Side-chain choices for a minibinder against a Chloroflexota polyketide cyclase

This site asks a binder to cover hydrophobic patches of proline, valine, leucine and phenylalanine while accommodating the acidic side chains scattered among them. Burying nonpolar surface generally pays, but taking water away from a carboxylate is costly unless it gets a polar partner. The target is a Chloroflexota protein of the polyketide cyclase / dehydrase and lipid transport family.

Target sequence: MKMTTVTSEIRIDASREKVWDVLADLGTVSVWNPFLADSHYTSEAKEGVDASRHCDFPDGGYVEERAIEWRPGEALTLDIYGTVPFAPFHGGYSLVDDGDGTIVTGAIEYELKSDVPVDPQEVERQNREEVLPLLLASLKQYVETGEPMPMPVKELEEIRDANVI

Starting 90-residue minibinder: VEELYEKFRRKELAKYFLLPLLKKIEKKSGELSEEELEELVSQALAFVFKKFFPEISEEELEKIAKEIIEAAKKHPLELVVSFFFFFFPK

Co-folded model of the target and the binder:
Amino acid sequence: MKMTTVTSEIRIDASREKVWDVLADLGTVSVWNPFLADSHYTSEAKEGVDASRHCDFPDGGYVEERAIEWRPGEALTLDIYGTVPFAPFHGGYSLVDDGDGTIVTGAIEYELKSDVPVDPQEVERQNREEVLPLLLASLKQYVETGEPMPMPVKELEEIRDANVI
Amino acid sequence: VEELYEKFRRKELAKYFLLPLLKKIEKKSGELSEEELEELVSQALAFVFKKFFPEISEEELEKIAKEIIEAAKKHPLELVVSFFFFFFPK
Repeated sequence: MKMTTVTSEIRIDASREKVWDVLADLGTVSVWNPFLADSHYTSEAKEGVDASRHCDFPDGGYVEERAIEWRPGEALTLDIYGTVPFAPFHGGYSLVDDGDGTIVTGAIEYELKSDVPVDPQEVERQNREEVLPLLLASLKQYVETGEPMPMPVKELEEIRDANVI
Repeated sequence: VEELYEKFRRKELAKYFLLPLLKKIEKKSGELSEEELEELVSQALAFVFKKFFPEISEEELEKIAKEIIEAAKKHPLELVVSFFFFFFPK
């Protein structure tokens, strides 16, 4: 079976070690990843291969993620499964020095499920042109400034509260 | 980057408003012809898009409506809405 691979890269104005520390903090990914509502560890080990997390989406969906590659300061790959239209599904990052900064390459590798009625070419385009770039830009902002991008889940909560009134 | 985030934010908000409308339509679907169902789904999409994506064409709304209806034959609406991200035009 042919898997689809899409990549995007971004320069982050921080050391590889600083970028790695954010990526390796698996249980708190929802602090900076704008696609998520919540996250937590599901493994005893907090680092290394088999370190695992659960991530919730605002719409009630979720993914479970398990580290399958763990090279400190260099690369992280996660095996991903859940309520998403992809199986198998791998996501990860590789880091390379660029002067005082870091080039981060984000990548996903996936096969679109056969029973999902979406255009595979549009899915690939959105992953390449919108999803990965936004994810990397969110990582960049958080690493460089300490402040995450605004989270849609919080805006949805405010809308829900206002409608009750 | 700001443009990408704003598009993503609007999609998430649109999903929030769309799901209750689609659930209402689903409850009545047994009483509807396929043509009536498509029209109601298209109207729900138009209502939501007028608020968040006013530039979308009628042709694209009809295409999205047909895709939603087909997906809902095989999947719960909650799952169909989770794929909503991929139905929007470029």

All structures here are predictions, and effects on binding are computed from those models rather than measured.

At the start, binder helix 1 runs past target F35, L134 and L156, forming salt bridges to target D59, E130 and E155. Binder helix 4 lays phenylalanines against target P85, V116, V118 and V123. Each design makes substitutions in the incumbent, the best binder so far, and is compared with it.

The first design combines L13I, F85V and F88W, and it ranks higher. Binder I13 keeps the leucine's contact with target L156 but leaves E155. V85 loses a backbone hydrogen bond to target Q126, and W88 finds no lasting partner. Elsewhere, binder F86 trades target V123 and Q126 for F35, so the benefit may be indirect. All three substitutions carry forward.

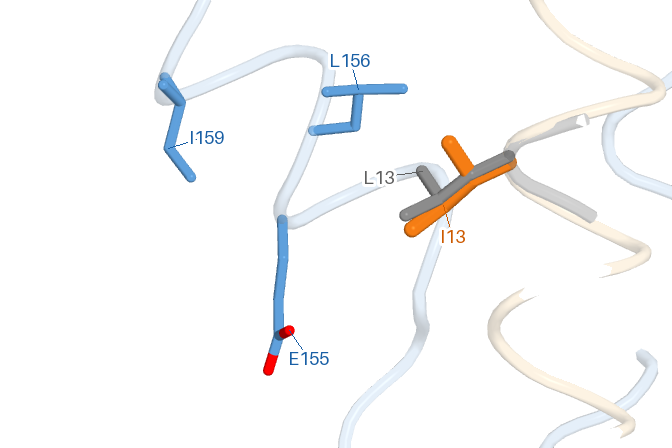
L13I near target E155, L156 and I159, with the old side chain gray, the new one orange and target residues blue. Dashes in these pictures mark polar contacts in a single prediction; only those that persist from model to model count as bonds in the text.

F8T with K90M is strongly disfavored by the calculation. The binder's F8 ring spans target P34, F35, L134 and P152, whereas threonine loses the prolines, probably for lack of reach. M90 also gives up the lysine's contact with target E122.

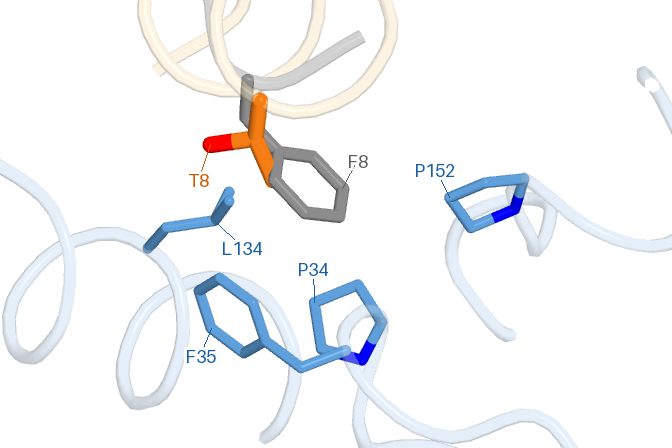
F8T beside target P34, F35, L134 and P152.

Pairing V1A with F84M ranks lower. Alanine only grazes target A137, where valine sat snugly, and M84 loses the phenylalanine's contact with target P117. Either loss of nonpolar packing could be responsible.

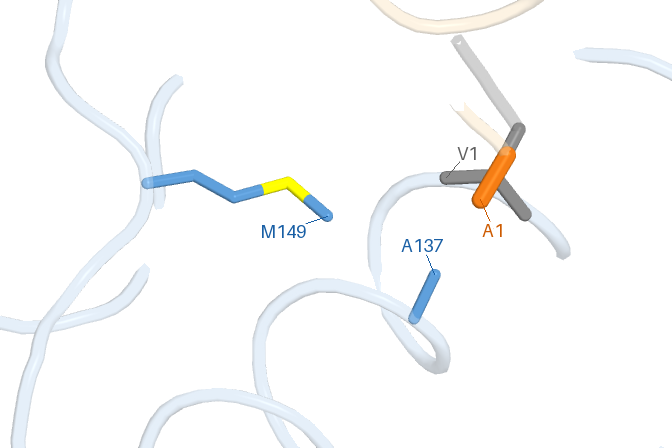
V1A with target A137 and M149.

Next come F8I and K90L, which rank far lower. Binder I8 touches target F35, E130 and L134 but, like threonine, misses P34 and P152, while L90 leaves target E122. Hydrophobicity alone may not suffice at position 8, although this design and the threonine one both also replace K90.

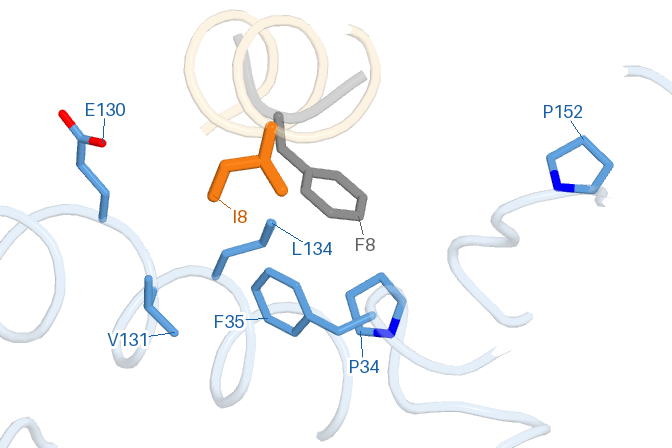
F8I among target P34, F35, E130, L134 and P152.

R9L plus E67K is heavily disfavored. In the incumbent, R9 lies against target P152 and E67 has no persistent partner. The variant cannot be placed reliably on the target, so its contacts offer no explanation.

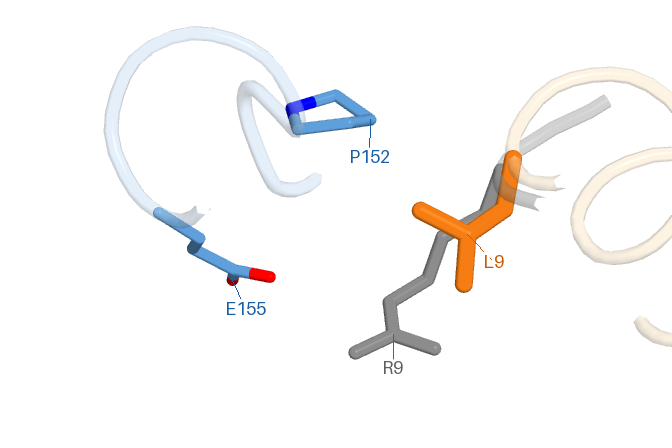
R9L near target P152 and E155.

With I13E and K90F, the design ranks lower. Binder E13 still touches target L156, but F90 loses target E122. Position 13 started out against target E155, so repulsion between carboxylates is one plausible cost.

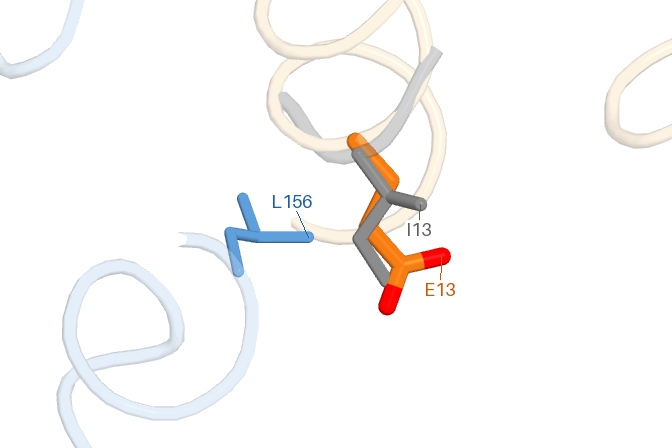
I13E beside target L156.

H75I together with L79Q is favored by the calculation. Histidine only brushed target D115, while isoleucine settles against D115 and V116, perhaps covering that loop better. Q79 retains the leucine's contact with target T83, and binder I13 and F17 pick up target I159. The pair shares the credit and joins the incumbent.

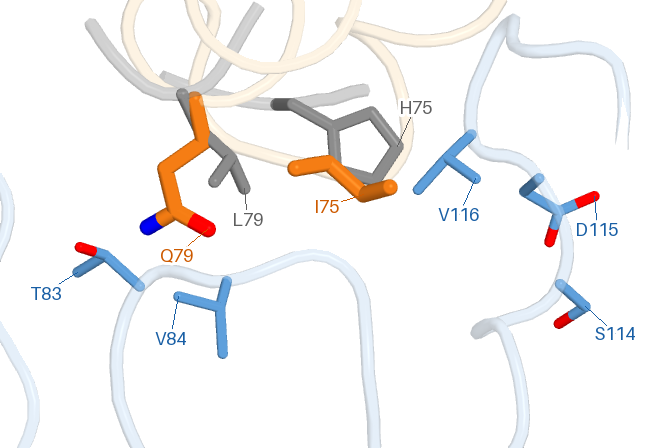
H75I and L79Q with target T83, V84, S114, D115 and V116.

Y5E with F83V ranks much lower. The incumbent's Y5 rests on target P150 and hydrogen-bonds to its backbone, while F83 covers target T83, V84, P85 and V116. The variant has no dependable pose. A carboxylate beside a backbone carbonyl could be costly, as could the change of shape at 83.

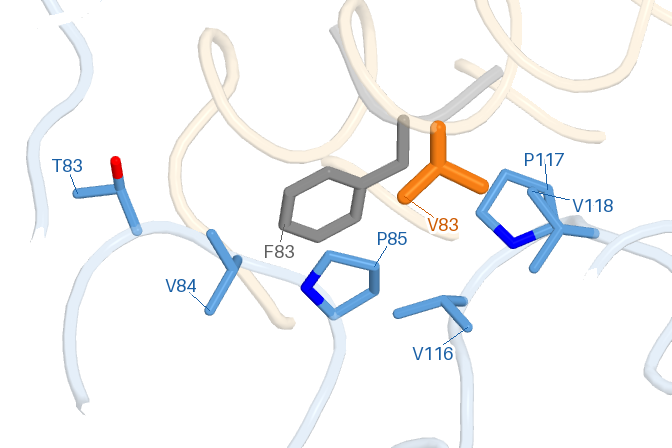
F83V laid onto the earlier design's pose, with target T83, V84, P85 and V116.

The combination of K7R and V80I is sharply disfavored. Binder K7 forms a salt bridge with target E130 close to the positive R125, and V80 just reaches target P117. The model gives no trustworthy placement for the variant, leaving it unclear why such conservative changes cost so much.

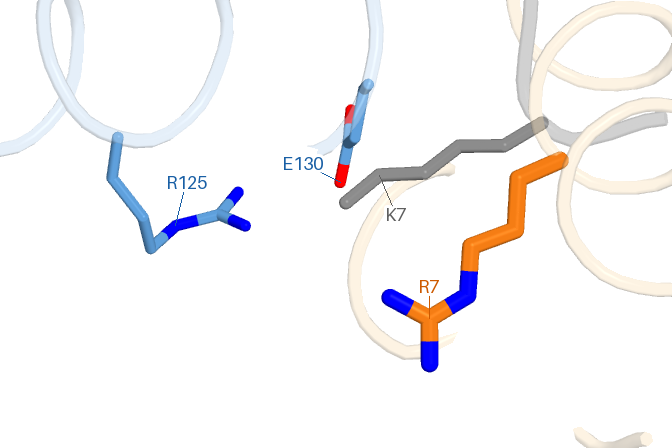
K7R near target R125 and E130.

Y16M and F84V rank higher, and both are kept. Binder M16 holds target L156 and R160 while releasing I159. Binder V84 sits against target P117, which the phenylalanine only skimmed in the preceding incumbent. A compact side chain may fit this loop better, though neither substitution is tested alone.

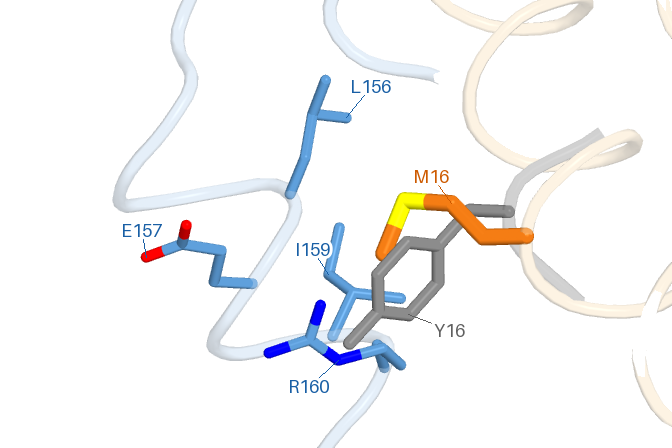
Y16M with target L156, E157, I159 and R160.

F83A with K90E leaves the ranking about level, so the incumbent stays. Of the patch that the ring covered, alanine keeps only target P85, and E90 loses the lysine's faint contacts around target E122. The lost packing does not explain a tie, but it cautions against blaming the earlier F83V result on size.

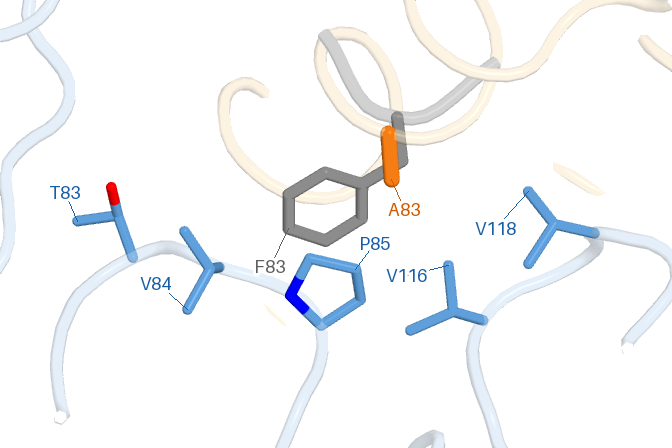
F83A beside target T83, V84, P85, V116 and V118.

A design carrying Y5H and F86V is disfavored by the calculation. Binder H5 rests on target M149, giving up the tyrosine's contact with target P34 and its hydrogen bond to the P150 backbone. Binder F86 covered target F35 and V131, whereas valine only grazes target Q126. Uncovering that nonpolar patch is a plausible cost, but it cannot be separated from the losses at position 5.

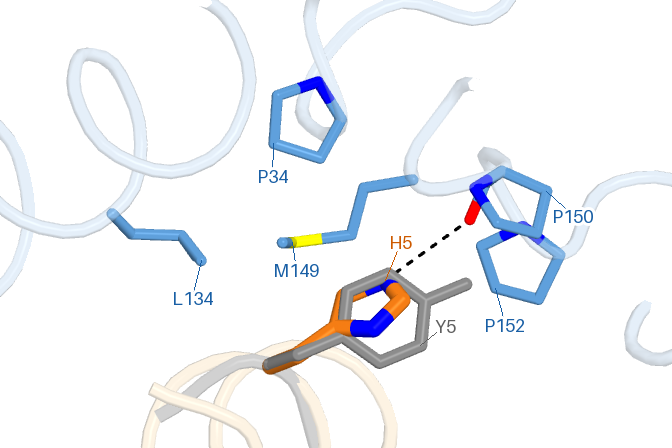
Y5H near target P34, L134, M149, P150 and P152.

K11R and F83L together rank far lower. Binder residue 11 exchanges a hydrogen bond to target Q126 for a salt bridge to E130, bringing its charge near target R125. L83 keeps target P85 and V116 but loses T83 and V84, and binder I75 comes off its target loop. Since alanine was tolerated at 83, I suspect the arginine, though leucine's shape could also matter.

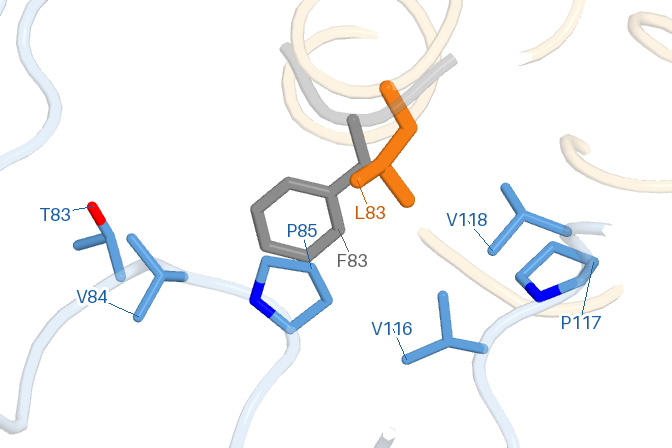
F83L among target T83, V84, P85 and V116.

I13K paired with P20G is favored and becomes the incumbent. Lysine preserves the isoleucine's packing against target L156 and I159 and adds a salt bridge to E155. A hydrocarbon stem with a positive tip plausibly suits this mixed surface, consistent with the glutamate result. Binder G20 may contribute too, lightly meeting target R160, N163 and V164 where proline had no stable contact.

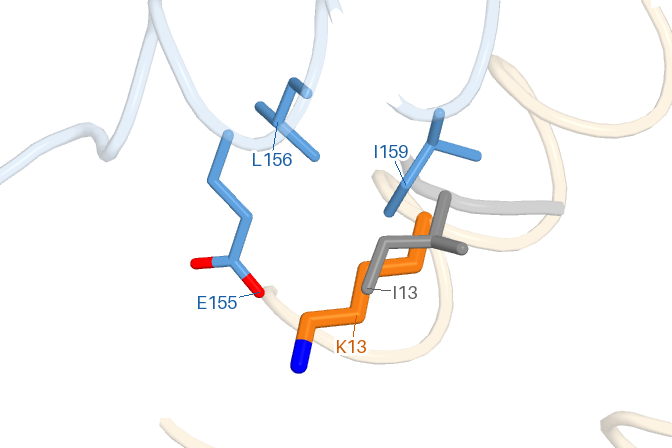
I13K beside target E155, L156 and I159.

M16Q and K90A make little difference and are not adopted. Glutamine retains the methionine's packing with target L156 and R160, leaves D59, and hydrogen-bonds to R160 and the P58 backbone. A90 sits free of the target. The new bonds may simply repay the cost of desolvating an amide.

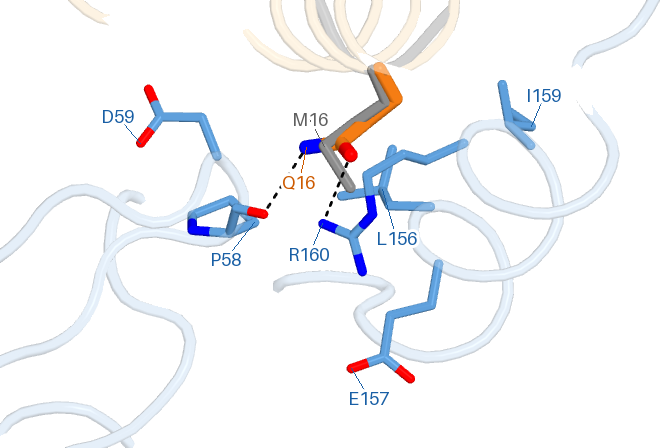
M16Q with target P58, D59, L156 and R160.

Y5M with K24S ranks about the same, and the incumbent stands. Methionine gives up the hydrogen bond to target P150 but nestles among P34, L134, M149 and M151, which may compensate. Binder S24 preserves the lysine's hydrogen bond to the target N163 backbone and adds one to that of I165.

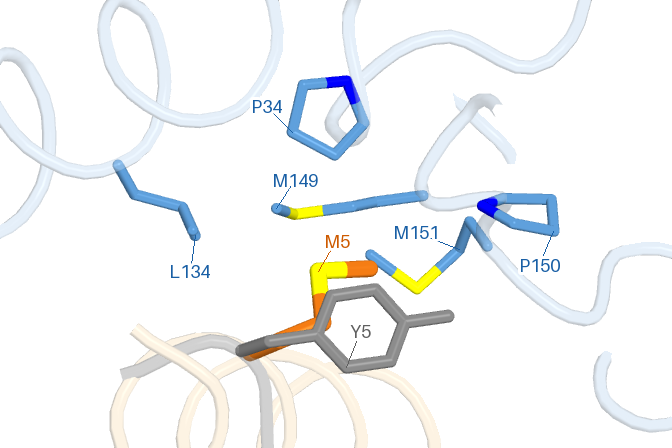
Y5M among target P34, L134, M149, P150 and M151.

F8R plus E67K is neither favored nor disfavored, so it is not carried forward. Arginine keeps the ring's contacts with target F35 and L134, loses V131 and forms a salt bridge to E130. Binder residue 67 touches target P117 either way. Alongside threonine and isoleucine, this suggests that reach matters more than aromaticity at position 8. It also points to R9L in the earlier E67K design, although the background differs.

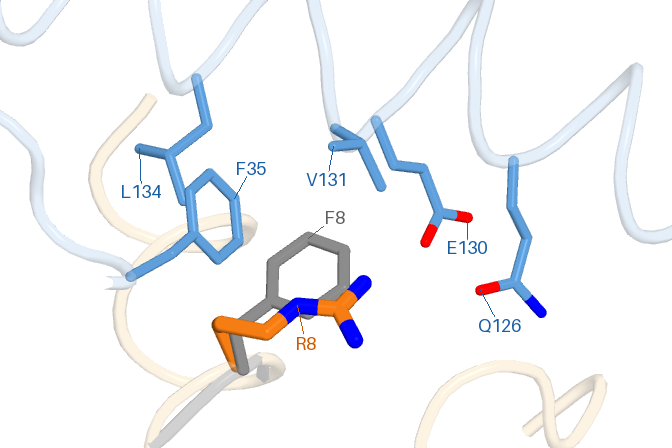
F8R beside target F35, Q126, E130, V131 and L134.

The best design overall carries L13K, Y16M, P20G, H75I, L79Q, F84V, F85V and F88W relative to the start. It ranks far higher than the starting binder, and its interface is predicted with confidence.

Final sequence: VEELYEKFRRKEKAKMFLLGLLKKIEKKSGELSEEELEELVSQALAFVFKKFFPEISEEELEKIAKEIIEAAKKIPLEQVVSFVVFFWPK

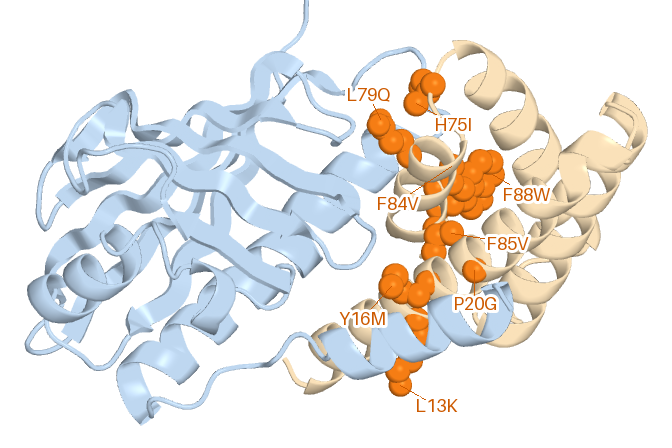
The final complex, with the target pale blue, the binder pale orange and side chains that differ from the start as orange spheres.

The predictions favor a helix 1 that combines nonpolar packing with well-placed positive charges, though grouped substitutions make each preference an inference. Binder position 8 appears to need a long side chain, phenylalanine or arginine, over target F35 and L134. Position 5 takes tyrosine or methionine near target M149, and position 16 takes methionine or glutamine against target L156 and R160. Binder K7, K13 and K15 pair with target E130, E155 and D59 respectively, while binder R9 hydrogen-bonds to the target backbone and K11 to target Q126.

Around helix 4, the favored design has binder I75 against target D115, a compact V84 on target P117, and binder F86 and F87 covering target F35, V131, V118 and V123. Binder position 83 can tolerate alanine. The predictions argue against designs with short branched residues at 8 or 86, glutamate or histidine at 5, glutamate at 13, leucine at 9, or arginine at 7 or 11 near target R125.